# Side-chain swaps in an antibody Fv against an archaeal GYD domain protein

The binder covers a patch of an archaeal GYD domain-containing protein where charge-rich strands run beside a helix and proline-containing loops. Nothing here has been made or assayed, so structures and binding outcomes alike are computed.

Target: MHFVTLIRFKKKLTKEDVDRTDRIIRENPSVKVREMLWTFGHYDGILVAEAPDAETYLKFILQFTDYLSTETLAAFPREQALKLAGLR

Starting Fv: VH: QVQLQQPGAELVKPGTSMKLSCKASGYTFTYDTMHWVKQRPGQGLEWIGMIFPGNDDIKYNENFKSKATLTVDKSSSTAYMQFSSLTSEDSAVYYCVREGYNLESLGYYFDYWGQGTTLTVSS VL: DIVLTQSPASLAVSLGQRATISCRASESDVEFFANVIHWYQQKPGQPPKLLIFRASILKSGIPVRFSGSGSRTDFTLTINPVEADDVATYYCHQDSVNSQTFGSGTKLEIK

Predicted structure:
């Protein structure tokens, strides 16, 4: 399954927060983080990922929630979505 | 210094079961996914499945789901693949391989391979 | 299911010339999440060795004469200039959380 997580920082991030984020990604290879961007505007970051199911992804995201506010979207590749909608 | 140690060869009879081993060293075994890959002589690479030792999450190629069973022994840092009821079509080289990653570029790839076990199924 | 079609199946190239190997992914979902295509070299009697990951990023320690390019469903491995040490079979690979797929391979020989 594909996921897009929209992120807001709950505080000014420190180097320790970045190191912790990197460690969580390293230690959870069942979730493949495909893109990771810092953004301008309402959100501070976007994480684009793959996971086998929503439970696995939730367990991964919950590890960040003490310093990151998250909003997760279930996502589909455009061609898959077009086929499901009968537009391809 | 990552190493995946496999037996070099195994000779078995059709209809038997067999357990191939892959002993890992030089990294934390529970942090990385282990994959198994089949290669018949003169042919390409075929993914069998994967196991994550950290939580025993397992995925199989559908073509191997009834043929192979993946397990790990965390105390010995060893991955296993067990065959059910071998045939001559199972004669191949079997690799264990670690899925590594690069956090800077977000790359997930097969970075360390065992030397392979040559399995011969012969009457 | 993702299918990776490699071409050519074999190729003979003179030393110092350019070799080009193609890998085409089937149209399923590779386009949504960054290129997940990796390239491996396999010499006889050896396991595969990673050359390039994410279509174009050269693995540390691999000579710069190896390069990768492509997007969406069409990917290319380029070897320029070809050296004698490059005699091998080359595989493309697509990774996913549920499955792994390899191309059929391209055997490179020196003419």
């Amino acid at each position: 399954m594909h996921f897009v997580t929209l992120i807001r920082f709950k505080k000014k991030l420190t180097k320790e927060d970045v190191d912790r984020t990197d460690r969580i990604i390293r230690e959870n290879p069942s979730v493949k983080v495909r893109e990771m961007l810092w953004t301008f505007g309402h959100y501070d970051g976007i994480l684009v990922a793959e996971a086998p199911d929503a439970e696995t992804y939730l367990k991964f995201i919950l590890q960040f929630t003490d310093y990151l506010s998250t909003e997760t979207l279930a996502a589909f590749p455009r061609e898959q979505a077009l086929k499901l909608a009968g537009l391809r | 210094q990552v190493q995946l140690q496999q037996p070099g060869a195994e000779l078995v009879k059709p209809g038997t079961s067999m357990k191939l081993s892959c002993k890992a060293s030089g990294y934390t075994f529970t942090y990385d996914t282990m994959h198994w890959v089949k290669q018949r002589p003169g042919q390409g690479l075929e993914w069998i499945g994967m196991i994550f030792p950290g939580n025993d999450d397992i995925k199989y190629n559908e073509n191997f789901k009834s043929k192979a069973t993946l397990t790990v022994d965390k105390s010995s840092s060893t991955a296993y693949m067990q065959f059910s009821s071998l045939t001559s079509e199972d004669s191949a080289v079997y690799y264990c391989v670690r899925e590594g990653y690069n956090l800077e570029s977000l790359g997930y790839y097969f970075d360390y391979w065992g030397q392979g076990t040559t399995l011969t199924v012969s009457s | 299911d993702i299918v990776l079609t490699q071409s050519p199946a074999s190729l003979a190239v003179s030393l110092g010339q350019r070799a080009t190997i193609s890998c085409r992914a089937s149209e399923s979902d590779v386009e949504f999440f960054a290129n997940v295509i990796h390239w491996y070299q396999q010499k006889p009697g050896q396991p595969p060795k990673l050359l390039i990951f994410r279509a174009s990023i050269l693995k540390s320690g691999i000579p710069v004469r190896f390069s990768g390019s492509g997007s969406r469903t069409d990917f290319t491995l380029t070897i320029n200039p070809v050296e004698a040490d490059d005699v091998a079979t080359y595989y493309c690979h697509q990774d996913s959380v549920n499955s792994q797929t390899f191309g059929s391979g391209t055997k490179l020989e020196i003419k």

HC and LC mark the binder's heavy and light chains, each numbered sequentially. Each mutant is built on and compared with the template, meaning the best design so far.

## LC E to V at position 31

LC E31, in CDR-L1, has no steady target contact. Scored against the template, the valine mutant is predicted to bind better, so it becomes the template. Valine packs against target H2, V48 and P77, a largely nonpolar spot that probably suits it better than a carboxylate.

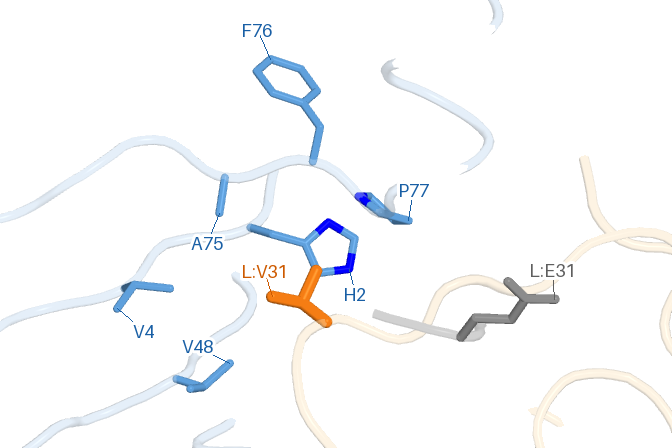
LC E to V at 31 near target H2, V48 and P77, with the old binder overlaid on the new pose (old side chain gray, new orange, target blue). Throughout, dashed lines are the polar contacts of just the one model drawn; the text counts only contacts that most of the models share.

## LC D to I at position 29

LC D29 hydrogen-bonds to target H2 but lies near the like-charged E50. With isoleucine, predicted association is disfavored relative to the template. The new residue finds no steady contact, and hydrogen bonds from LC R54 to the target R34 backbone and LC S96 to target E50 vanish. These losses may outweigh any relief from repulsion.

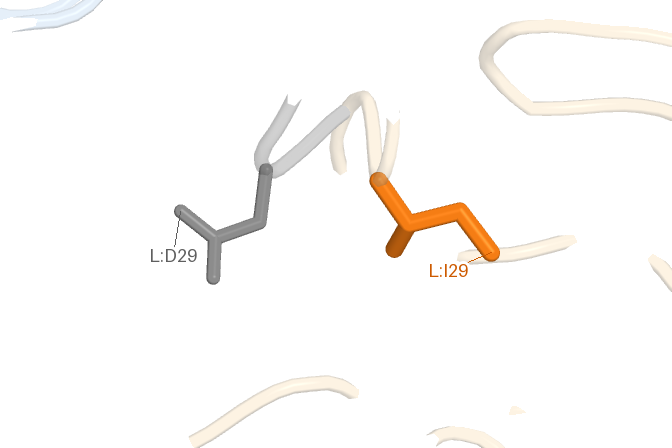
LC D to I at 29, with the old binder overlaid on the new pose and no target residue close enough to draw.

## LC V to S at position 30 and Q to D at position 100

LC V30 only grazes target P77, and LC Q100, in CDR-L3, brushes target K32. The double mutant wins on predicted affinity and becomes the template. Serine hydrogen-bonds to target E50, while the aspartate has no steady contact. Some contacts with target V33 and R34 disappear. The new bond plausibly helps, but neither swap is tried alone.

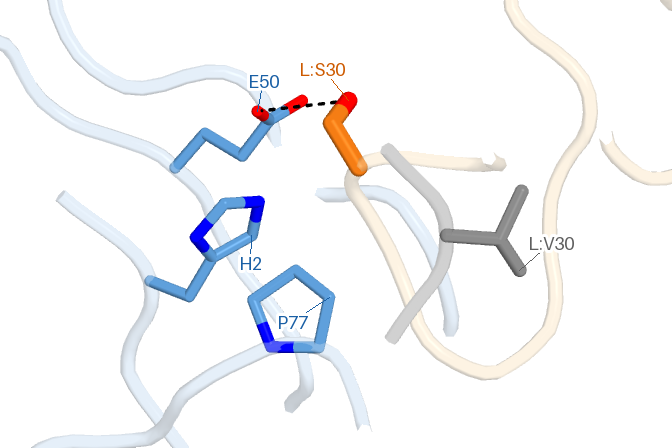
LC V to S at 30, with target H2, E50 and P77.

## HC G to L at position 54

HC G54, in CDR-H2, makes no steady contact. The leucine mutant's computed binding is judged worse than the template's. Leucine packs against target E27, but HC Y31 loses hydrogen bonds to target R26 and E27. The added bulk may disturb that polar arrangement.

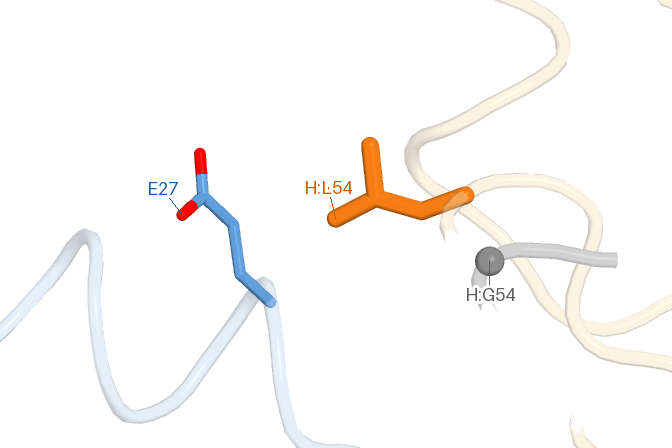
HC G to L at 54, with target E27.

## HC T to V at position 33 and Y to H at position 108

HC T33, in CDR-H1, skims target P29. HC Y108, in CDR-H3, packs on target K32 and hydrogen-bonds to the V33 backbone. For this mutant, modelled association is less favorable than the template's. Valine packs on P29, and histidine retains the K32 contact but loses the backbone bond. Its shorter reach is a likely cause, though the swaps are not separated.

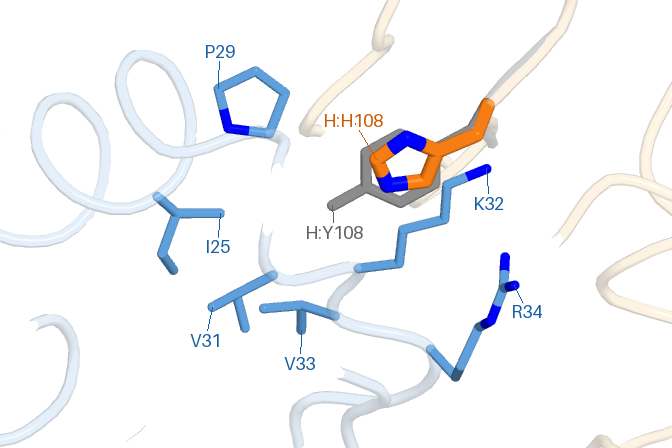
HC Y to H at 108, with target K32, V33 and neighbors.

## LC R to L at position 54

LC R54, in CDR-L2, forms a salt bridge with target E35. Against the template, the leucine mutant loses on predicted affinity. Leucine makes no steady contact, so the swap apparently gives up a charge pair for nothing.

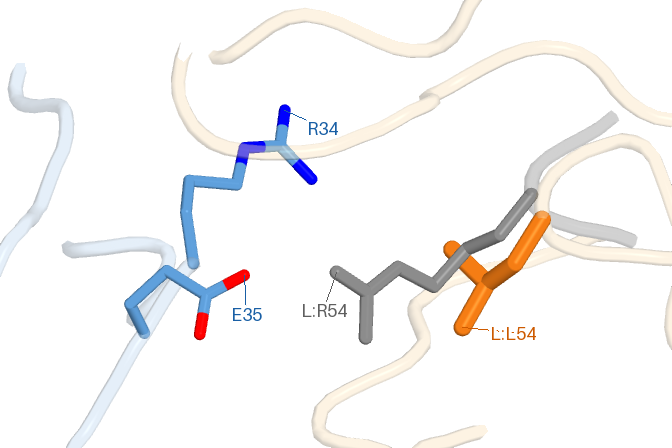
LC R to L at 54, with target R34 and E35.

## HC D to L at position 57

HC D57, in CDR-H2, hydrogen-bonds to target S30. The leucine mutant is computed to bind better and takes over as the template. Leucine packs against target P52. Covering that nonpolar ring probably pays more than a hydrogen bond for which water can compete.

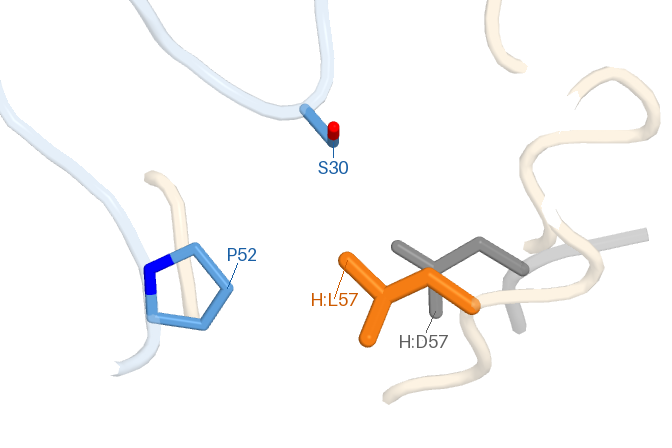
HC D to L at 57, with target S30 and P52.

## LC V to P at position 97

LC V97, in CDR-L3, sits against target K32, E50, A51 and P52. With proline, predicted association is disfavored relative to the template. Proline touches the same residues and some contacts appear elsewhere, but LC S96 loses its backbone hydrogen bond to K32. The ring may constrain the loop in a shape that suits that bond poorly.

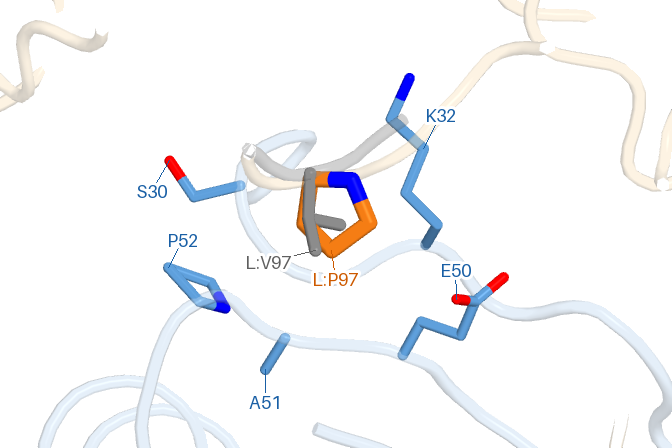
LC V to P at 97, with target S30, K32, E50, A51 and P52.

## HC Y to L at position 108

The template's HC Y108 lies on target K32 and bonds to the V33 backbone. The leucine mutant loses heavily on predicted affinity. It yields no reliable pose, so its contacts cannot be read. Leucine lacks both the ring and the hydroxyl, and either could matter.

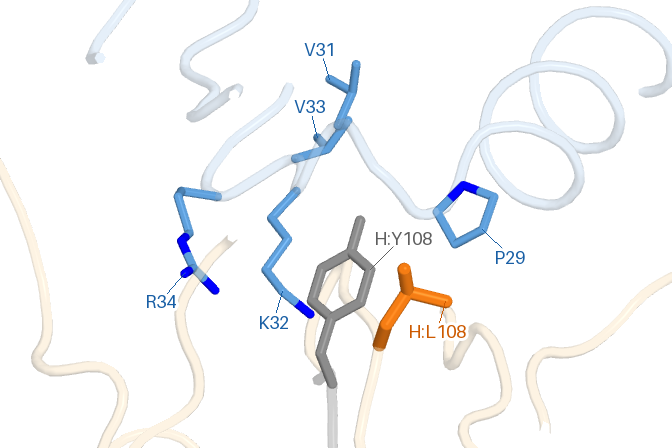
HC Y to L at 108, with target K32, V33 and neighbors.

## HC Y to W at position 108

Tryptophan replaces the same tyrosine, the partner of target K32 and V33. This mutant's computed binding is judged far worse than the template's. Tryptophan keeps the packing and backbone bond and also reaches target P29, but HC L57 and K59 come off target P52. The larger ring may shift the fit, although the contacts hardly explain so large a drop.

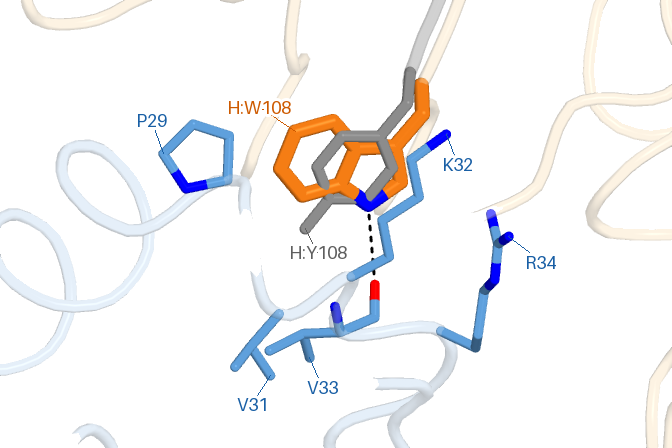
HC Y to W at 108, with target P29, K32, V33 and neighbors.

## HC L to E at position 106 and LC D to E at position 95

HC L106, in CDR-H3, packs across target R34, E35 and M36, while LC D95, in CDR-L3, forms salt bridges with target K32 and R34. The mutant's modelled association is disfavored relative to the template. LC E95 keeps the bridges, but HC E106 trades packing for a like charge near E35. That repulsion is a suspect, though LC S96 also loses its bond to K32 and neither swap is isolated.

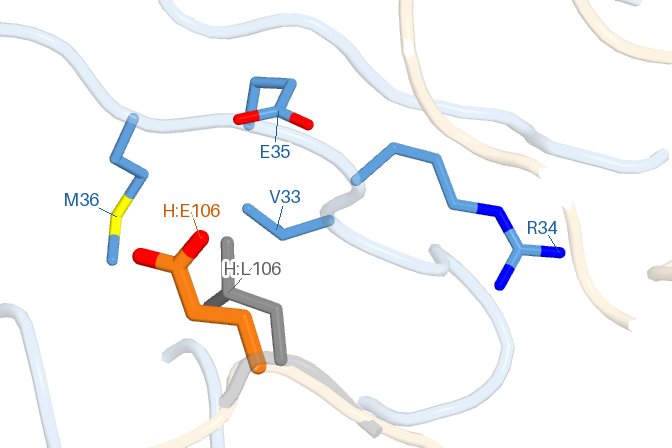
HC L to E at 106, with target V33, R34, E35 and M36.

## HC Y to L at position 101 and L to I at position 103

Both residues reach from CDR-H3 to the target helix, HC Y101 touching I25 and R26, and HC L103 touching D22. The pair wins on predicted affinity and is carried forward. Leucine keeps the tyrosine's partners, and isoleucine adds I25 to its D22 contact. A snugger aliphatic fit around I25 is plausible, but the credit is shared.

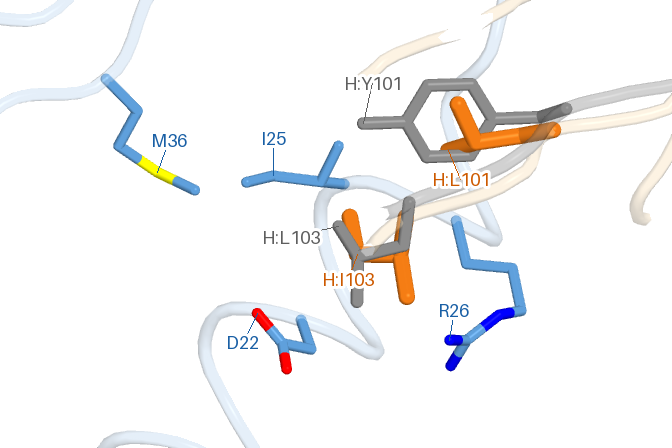
HC Y to L at 101 and L to I at 103, with target D22, I25, R26 and M36.

## HC F to Y at position 52 and LC D to E at position 29

HC F52, in CDR-H2, rests on target P29, and LC D29 now lies against target E79. Scored against the template, this mutant is predicted to bind worse. Tyrosine keeps P29 and adds a hydrogen bond to the target E27 backbone, while glutamate leaves E79 and only grazes target H2 and P77. The contacts do not show which swap costs more.

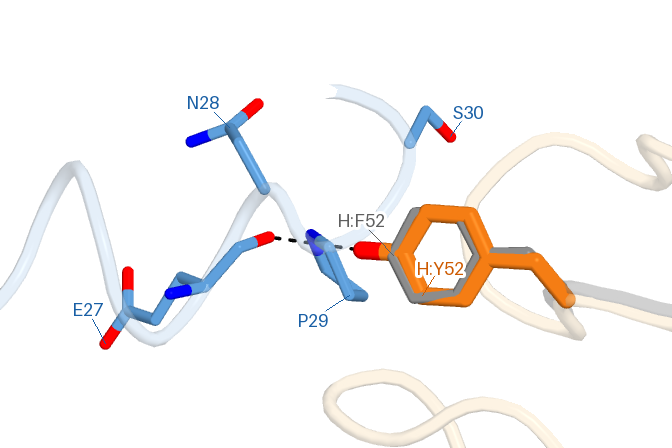
HC F to Y at 52, with target E27, N28, P29 and S30.

## LC D to Y at position 29

LC D29 again starts against target E79. With tyrosine, predicted association is on par with the template, which stays in place. Tyrosine merely brushes target E50, suggesting that the E79 contact is dispensable. The contacts do not explain why isoleucine, on an earlier template, fares worse.

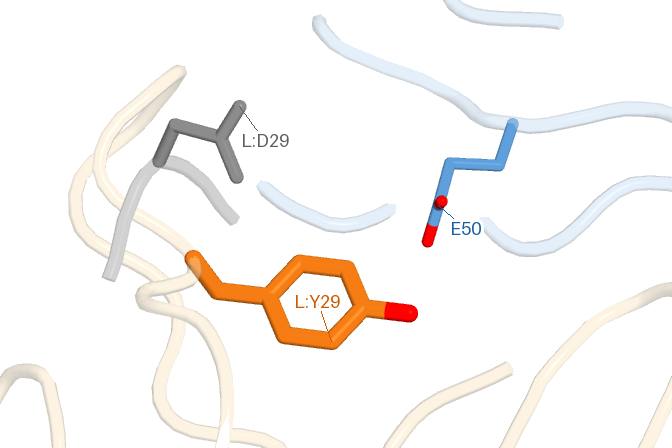
LC D to Y at 29, with target E50 and the old binder overlaid on the new pose.

## HC Y to H at position 31

HC Y31, in CDR-H1, packs against target E27. The histidine mutant ties on predicted affinity, and the template is kept. Histidine holds that contact, so a smaller ring seems adequate, even though HC L57 leaves target P52 and LC V31 leaves target P77.

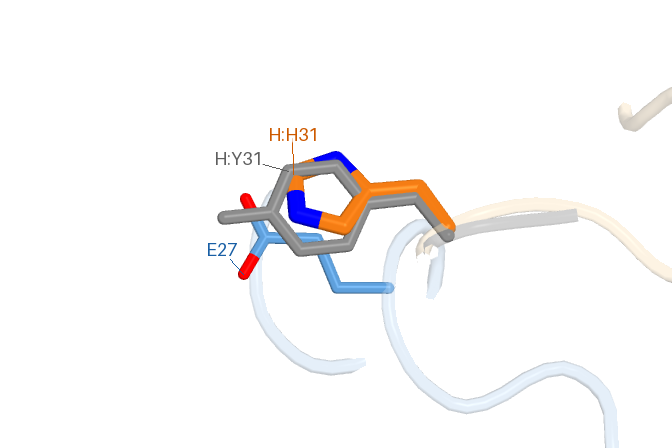
HC Y to H at 31, with target E27.

## The resulting design

The best design carries LC V31, S30 and D100 with HC L57, L101 and I103. It is predicted to bind far better than the start, with a confidently modelled interface.

Final Fv: VH: QVQLQQPGAELVKPGTSMKLSCKASGYTFTYDTMHWVKQRPGQGLEWIGMIFPGNDLIKYNENFKSKATLTVDKSSSTAYMQFSSLTSEDSAVYYCVREGLNIESLGYYFDYWGQGTTLTVSS VL: DIVLTQSPASLAVSLGQRATISCRASESDSVFFANVIHWYQQKPGQPPKLLIFRASILKSGIPVRFSGSGSRTDFTLTINPVEADDVATYYCHQDSVNSDTFGSGTKLEIK

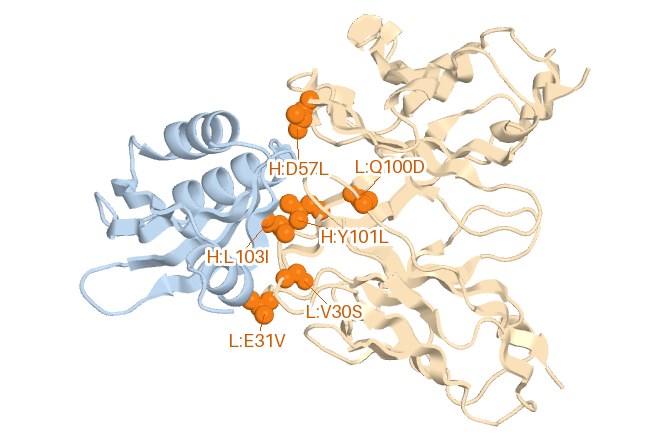
The final complex, with the target pale blue, the binder pale orange and side chains changed from the start as orange spheres.

## What this target wants

At the central strand, the predictions favor complementary charges: HC E99 and LC D95 against target K32, LC D95 also against R34, and LC R54 against E35. They strongly prefer tyrosine at HC 108, where it lies on K32 and bonds to the V33 backbone.

Around that center, they favor aliphatic side chains: LC V31 on target P77, HC L57 and LC V97 on P52, HC L106 along the strand, and HC L101 with I103 on the helix. HC F52 covers target P29, and HC 31 accepts tyrosine or histidine.

The predictions argue against leucine at HC 54 or LC 54, proline at LC 97, isoleucine at LC 29 and, less certainly, an acid at HC 106 beside target E35. Above all, they favor leaving HC Y108 alone.